# Nanobody variants against ExbD/TolR

The target is the biopolymer transport protein ExbD/TolR from Bacteroidales.

Target sequence: MLLPQGKQQTSAKPLTRVIIDKDLNFYAGFGNEKEQPLQLAELTTFLQACADKEPEMYVALYADESVPYREIVRILNIANENHFKMVLATRPPEEK

Starting nanobody, numbered sequentially along the chain: QLQLQESGPGLVKPSETLSLTCTVSGGSSLFFAAEWGWIRQPPGKGLEQIGHIDSFGNTYYEPSLENRVTISVDTSKNQFSLKLSSVTAADTAVYYCARYDLLRRSDHRGQGTLVTVSS

Structure prediction before any mutation:
């Protein structure tokens, strides 16, 4: 196993991750915890639990390039409505 | 094909700094949606996590090594590095660099490089 499971390292800030894969499956993880699958309906509850533990956390959203824009907007709206700090991870430009 | 290659001195004197580089090739946006880490295997023992860095630059270090370890990344060279200061014989191990792909939820590991700490 390359990364720790269920452990918090003292030198790291908690980082909550939300992942949307090419098949529109959702995964989320808190801090050093490995990402676990979840349903979209569970996302708000999960993120609120993370925020209760670390109020200064931010959420990194990773999405496969094939994920429709509307799915990205749904997640961003959840973050906005609940006042979660969320950053969409972006790729560098592919050429030039 | 994604490839990871460790490089650096195979012999380090006690009390000095162990320094390794991992060169990543075989793709574009290699630091997008990924976590990059170092693990080691001391002789006759299991794998030990050293730490990792995420795509936002946050580092996560094993508590027992935290005061001696630095992981950094140079995206312009597709490299990330390990520095472990004040080494002793207990730091002798095969060191591996590794990449975790968040979107595929898969690991890739380099071939490993033996580092011996000896006078």
């Amino acid at each position: 196993m390359l990364l720790p499971q269920g452990k918090q390292q003292t030198s790291a800030k908690p980082l909550t991750r939300v992942i949307i894969d090419k098949d529109l499956n959702f995964y989320a993880g808190f801090g050093n915890e490995k990402e676990q699958p979840l349903q979209l309906a569970e996302l708000t509850t999960f993120l609120q639990a993370c925020a209760d533990k670390e109020p200064e956390m931010y959420v990194a959203l990773y999405a496969d390039e094939s994920v429709p824009y509307r799915e990205i907007v749904r997640i961003l709206n959840i973050a906005n409505e609940n006042h979660f700090k969320m950053v969409l991870a972006t790729r560098p430009p592919e050429e030039k | 094909q994604l490839q990871l290659q460790e490089s650096g001195p195979g012999l380090v004197k006690p009390s000095e700094t162990l320094s390794l580089t991992c060169t990543v090739s075989g793709g574009s946006s290699l630091f997008f949606a990924a976590e990059w880490g170092w693990i080691r295997q001391p002789p006759g023992k299991g794998l030990e996590q050293i730490g990792h860095i995420d795509s936002f630059g946050n580092t996560y270090y094993e508590p027992s090594l935290e005061n001696r370890v630095t992981i950094s990344v140079d995206t312009s060279k597709n490299q990330f590095s390990l520095k472990l200061s004040s080494v002793t014989a207990a730091d002798t191990a095969v060191y591996y660099c590794a990449r975790y792909d968040l979107l595929r939820r898969s690991d890739h590991r380099g071939q490993g490089t033996l580092v011996t700490v000896s006078s």

All structures and binding effects here are inferred by computation, not measured.

## Variant 1: L103K

What happens when lysine replaces L103 in the binder's CDR3 loop?

Result: Predicted affinity decreases sharply. L103 rests against target Y62, A63 and D64, whereas the lysine variant cannot be reliably placed on the target. Despite the nearby aspartate, burying a charge here probably costs too much. The starting design stays.

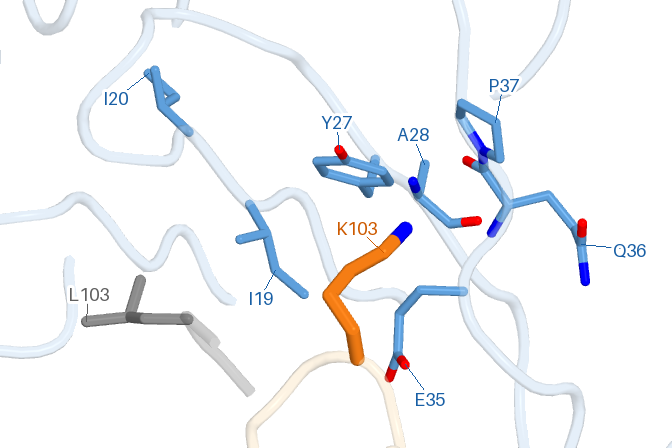
L103K overlaid on the earlier pose, with the old side chain gray, the new one orange and target residues, including I19, Y27 and E35, blue. These views use one predicted model apiece and draw its polar contacts as dashes; the discussion ignores those that don't recur across predictions.

## Variant 2: G51S, D54F, R105V

How does the binder fare with framework G51S, CDR2 D54F and CDR3 R105V?

Result: Predicted binding is much weaker, so all three are dropped. Originally, G51 has no stable target contact, D54 grazes target L15, and R105 lies against target Y27. Valine may be too short to reach that ring, but no dependable complex emerges, and no mutation can be blamed individually.

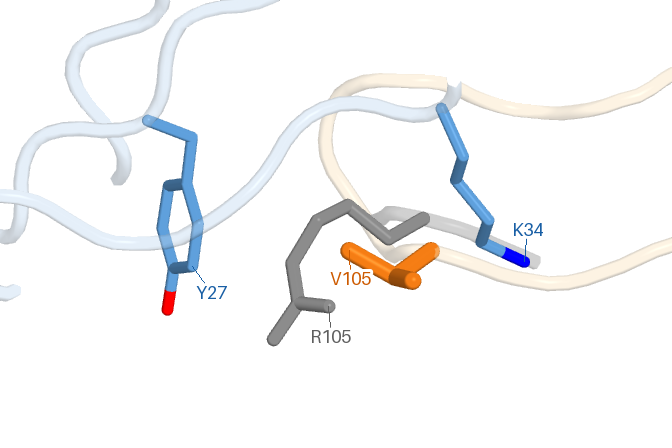
R105V overlaid on the earlier pose, beside target Y27 and K34.

## Variant 3: W36L, Q49W, L103I

What follows from combining CDR1 W36L, framework Q49W and CDR3 L103I?

Result: Predicted affinity increases, making this the best design so far. Unlike the glutamine, W49 reaches target L3 and P4, nonpolar partners that suit a broad ring. I103 keeps target A63 and D64 while trading target Y62 for I19, and binder position 36 remains disengaged. Elsewhere, binder Y100 gains target M1 and binder L102 loses target I19. The tryptophan plausibly contributes, but it is not tested alone.

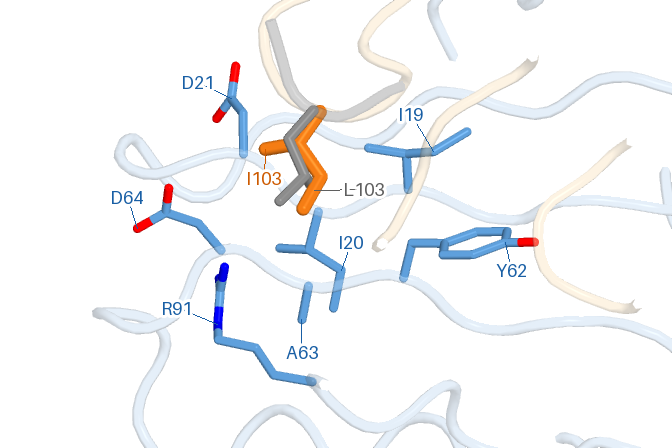
L103I among target I19, Y62, A63 and D64.

## Variant 4: G51S

What does the framework mutation G51S do alone?

Result: It is expected to reduce affinity, so glycine stays. Neither residue touches the target consistently. Binder F56 loses target A89 while binder I103 gains target Y62, suggesting that the added side chain acts indirectly, perhaps by nudging CDR2.

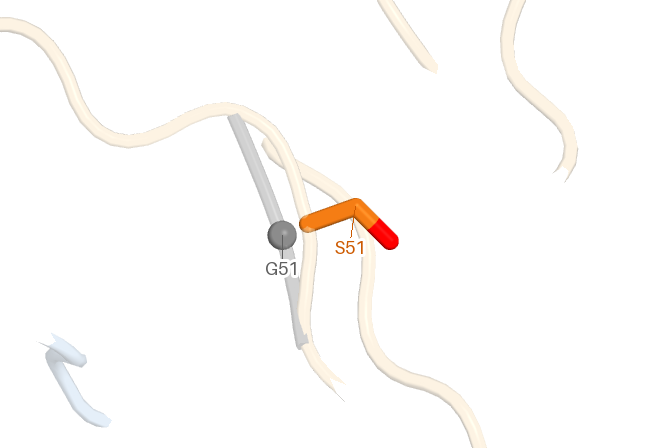
G51S with the old binder overlaid on the new pose and no target residue near enough to draw.

## Variant 5: D107P

Does proline in place of CDR3 D107 matter?

Result: The mutation is predicted to be harmless but brings no gain, and it is not kept. The aspartate's glancing contact with target M1 and L2 disappears, as does the hydrogen bond from binder Y100 to target E35. Neither seems essential in this setting.

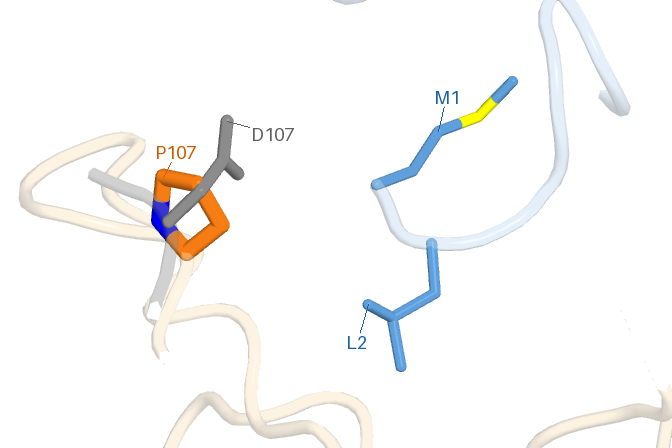
D107P near target M1 and L2.

## Variant 6: L30F, Y100L, R105Q

How do CDR1 L30F and CDR3 Y100L and R105Q act together?

Result: The variant is predicted to bind far more weakly and is set aside. L30 has no regular partner, but Y100 touches target M1 and hydrogen-bonds to target E35, while R105 leans on target Y27, near the like-charged K34. Losing the ring and guanidinium group may be why the variant finds no convincing placement, though the phenylalanine could also contribute.

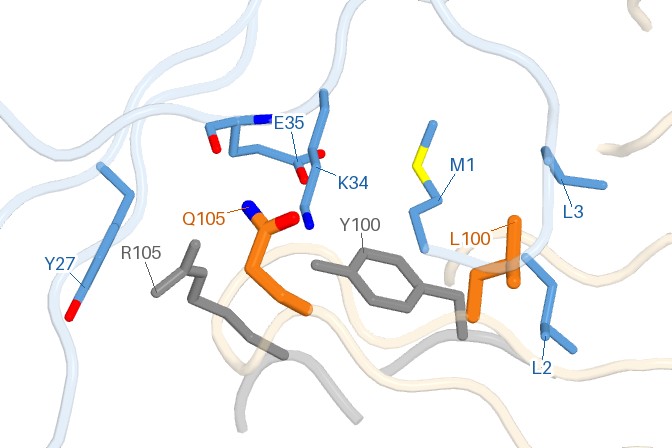
R105Q and Y100L overlaid on the earlier pose, near target M1, Y27, K34 and E35.

## Variant 7: I103L

What if binder position 103 returns to leucine?

Result: Predicted affinity is about unchanged, and isoleucine stays. Leucine touches target Y62 instead of I19 and keeps target A63 and D64, while binder L102 picks up target I19. Either aliphatic shape appears to fit, which suggests that Variant 3 owes its gain to Q49W, W36L or both.

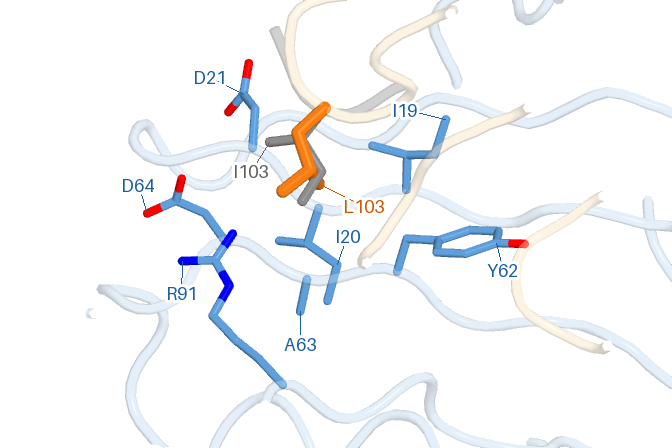
I103L among target I19, Y62, A63 and D64.

## Variant 8: D107S

How does serine compare with aspartate at binder position 107?

Result: D107S is expected to enhance affinity and joins the best design so far. The light touch on target M1 and L2 goes and nothing replaces it, so the contacts do not explain the gain. Charge removal alone is an incomplete explanation, since proline also removes it without benefit.

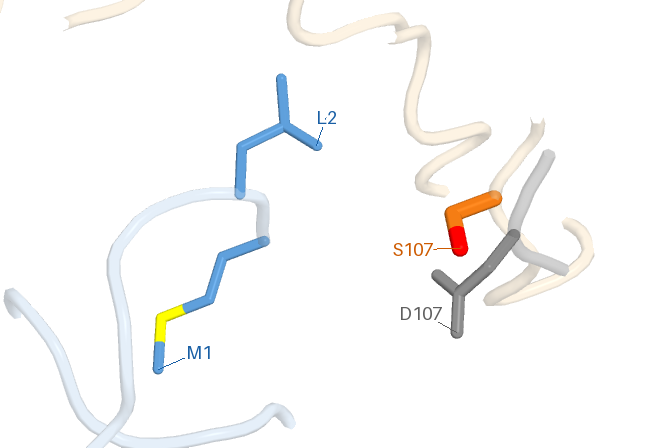
D107S near target M1 and L2.

## Variant 9: D54E, L102F, R105S

What is the effect of CDR2 D54E with CDR3 L102F and R105S?

Result: Predicted affinity decreases greatly, and none is retained. Beforehand, D54 brushes target L15 and Y62, L102 presses on target Y62, and R105 both lies against and hydrogen-bonds to target Y27. The variant's binding position is uncertain. Phenylalanine may crowd its site and serine may lack reach, but their effects cannot be separated.

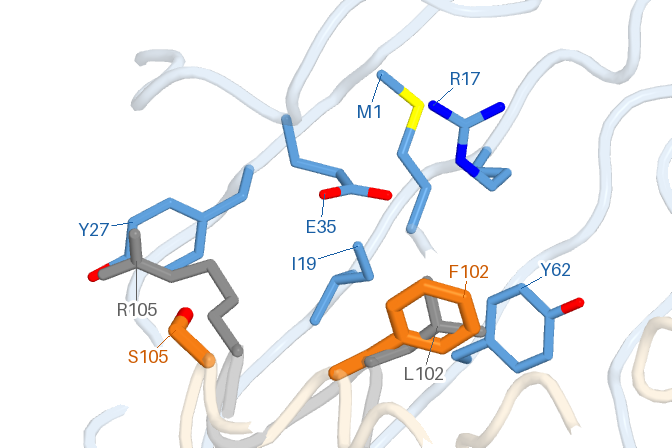
L102F and R105S overlaid on the earlier pose, near target I19, Y27 and Y62.

## Variant 10: L30T

What happens when threonine replaces L30 in CDR1?

Result: Predicted binding is much stronger, and this becomes the best design so far. Leucine has no lasting contact, whereas T30 forms a backbone hydrogen bond with target E95. Its binder neighbours engage too: S28 makes a backbone hydrogen bond with target R91, S29 hydrogen-bonds to target E95, and F31 meets target P92. Binder E35 also ceases to sit near the like-charged target E35. The smaller, polar residue probably lets CDR1 settle against the target's charged C-terminal stretch.

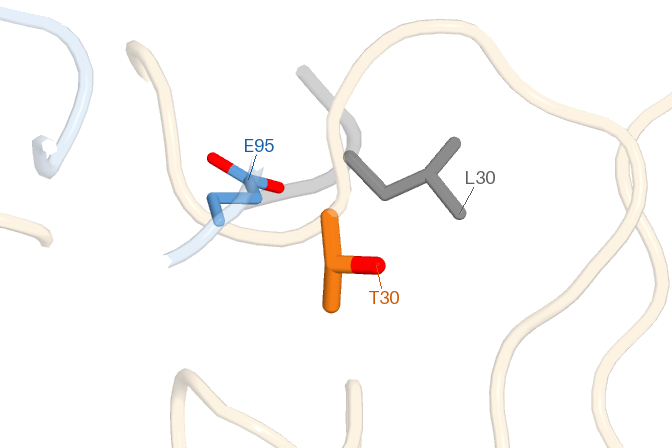
L30T beside target E95.

## Variant 11: Y100L

What does CDR3 Y100L do by itself?

Result: It is predicted to be very harmful, so tyrosine stays. Y100 lies against target M1 and L2 and hydrogen-bonds to target E35 and the M1 backbone. Leucine, lacking the ring and hydroxyl, keeps none of this. Binder S55 gains a hydrogen bond to target Y62, but CDR1 loses bonds to target R91 and E95, and binder and target E35 approach again. The tyrosine may therefore steady the wider interface.

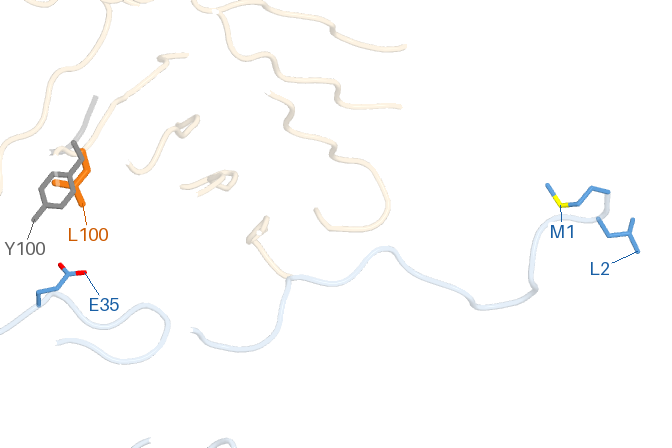
Y100L near target M1, L2 and E35.

## Variant 12: L102D

How does aspartate fare in place of CDR3 L102?

Result: Predicted affinity decreases steeply, and leucine is kept. L102 nestles against target I19 and Y62, while the aspartate variant yields no trustworthy complex. A carboxylate would probably shed water here while matching these largely nonpolar side chains poorly.

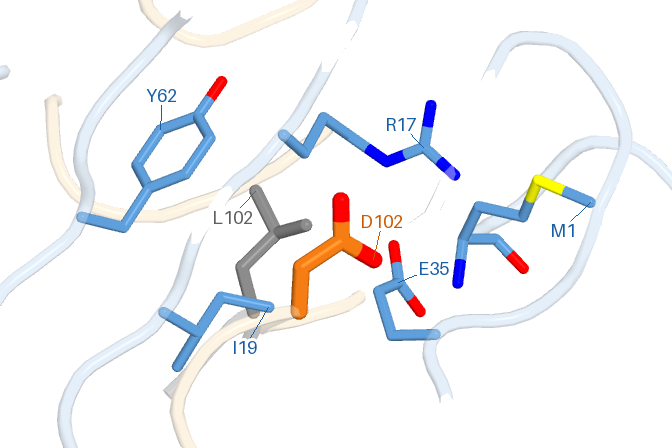
L102D overlaid on the earlier pose, near target R17, I19 and Y62.

## Variant 13: S29D, T30L, G57E

What comes of CDR1 S29D and T30L together with CDR2 G57E?

Result: The variant is predicted to bind more weakly and is not adopted. D29 exchanges serine's hydrogen bonds to target R91 and E95 for packing and a salt bridge with R91, but sits near the acidic target E65 and E94. L30 loses the backbone bond to target E95, binder S28 and F31 also lose contacts, and E57 finds no partner. The salt bridge apparently cannot offset the loosened loop.

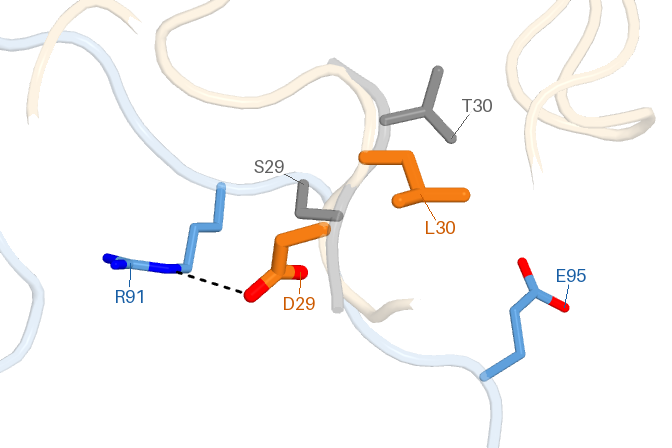
S29D and T30L beside target R91 and E95.

## Variant 14: S55Y

What if CDR2 S55 becomes tyrosine?

Result: This is expected to reduce affinity greatly, so serine stays. S55 only skims target Y62, and with tyrosine the binder has no well-defined placement. The ring may simply not fit, since a light contact need not mean spare room.

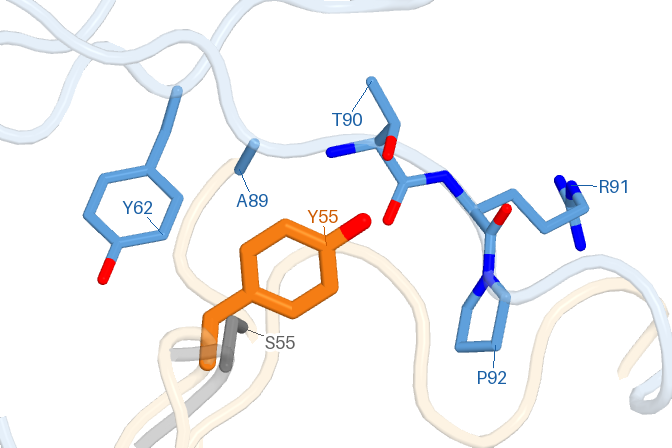
S55Y overlaid on the earlier pose, near target Y62, A89 and R91.

## Variant 15: Y100V, L102Y, R105W

How does the binder respond to Y100V, L102Y and R105W, all in CDR3?

Result: Predicted binding is far weaker, and the mutations are discarded. They replace the side chains holding target M1, L2 and E35 (Y100), I19 and Y62 (L102), and Y27 (R105), leaving no reliable complex. Variant 11 suggests that losing Y100 could suffice, so the new aromatics cannot be judged individually.

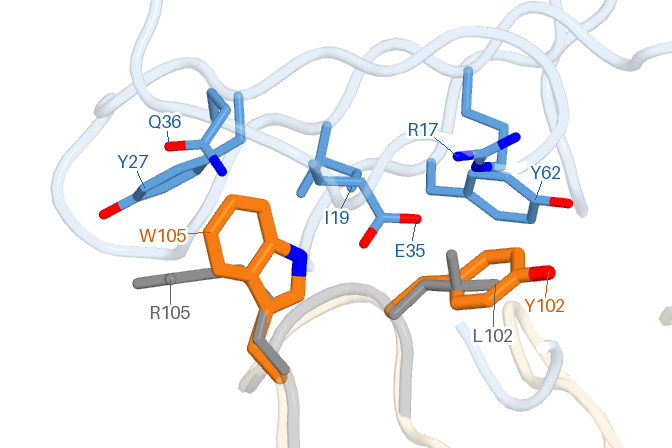
L102Y and R105W overlaid on the earlier pose, near target I19, Y27 and Y62.

## Variant 16: T30L, E35K, S55V

What results from CDR1 T30L and E35K plus CDR2 S55V?

Result: Predicted affinity decreases sharply, so the best design so far stands. T30L reverses a favourable mutation beside target E95. E35K flips the charge of a binder residue that touches target M1 and L2 and hydrogen-bonds to the L2 backbone, and S55V adds branching near target Y62. Each could hurt, but without a credible complex their shares are unknown.

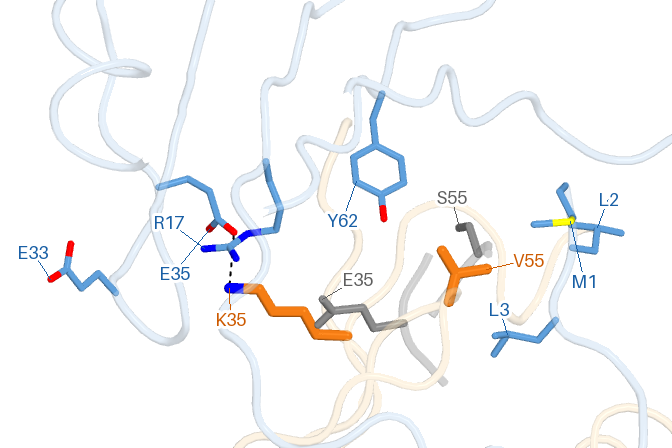
E35K and S55V near target M1, L2, R17 and Y62.

## What the predictions favor

The best design overall is Variant 10, carrying L30T, W36L, Q49W, L103I and D107S. It is predicted to bind far more tightly than the start.

Final sequence: QLQLQESGPGLVKPSETLSLTCTVSGGSSTFFAAELGWIRQPPGKGLEWIGHIDSFGNTYYEPSLENRVTISVDTSKNQFSLKLSSVTAADTAVYYCARYDLIRRSSHRGQGTLVTVSS

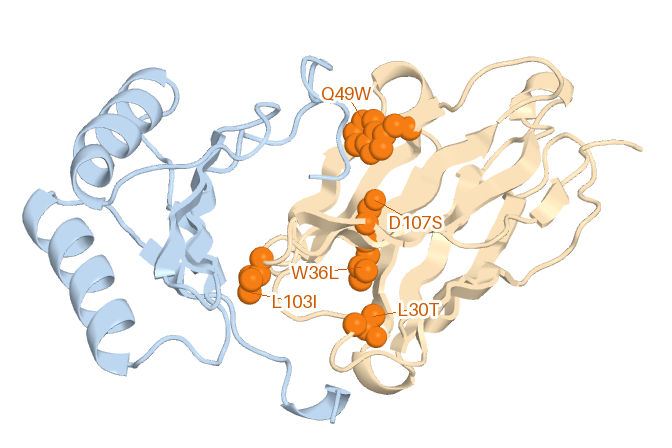
The final complex, with the target pale blue, the binder pale orange and side chains that differ from the start as orange spheres.

In CDR3, the predictions favor aliphatic side chains against the target surface around I19 and Y62: leucine at 102, and isoleucine or leucine at 103. They favor tyrosine at 100, bridging target M1, L2 and E35. Arginine at 105 appears to suit target Y27, although it is only changed in combinations.

In CDR1, threonine at 30 is preferred, apparently helping the loop bond to target R91 and E95. Binder aromatics cover further surface: W49 on target L3 and P4, F32 on target A89 to R91, and F56 around target Y62 and V87, though none is tested alone. Serine at 107 and glycine at 51 are favored without stable target contacts.

The predictions argue against aspartate at 102, lysine at 103, a bulky ring at 55 and giving up the tyrosine at 100.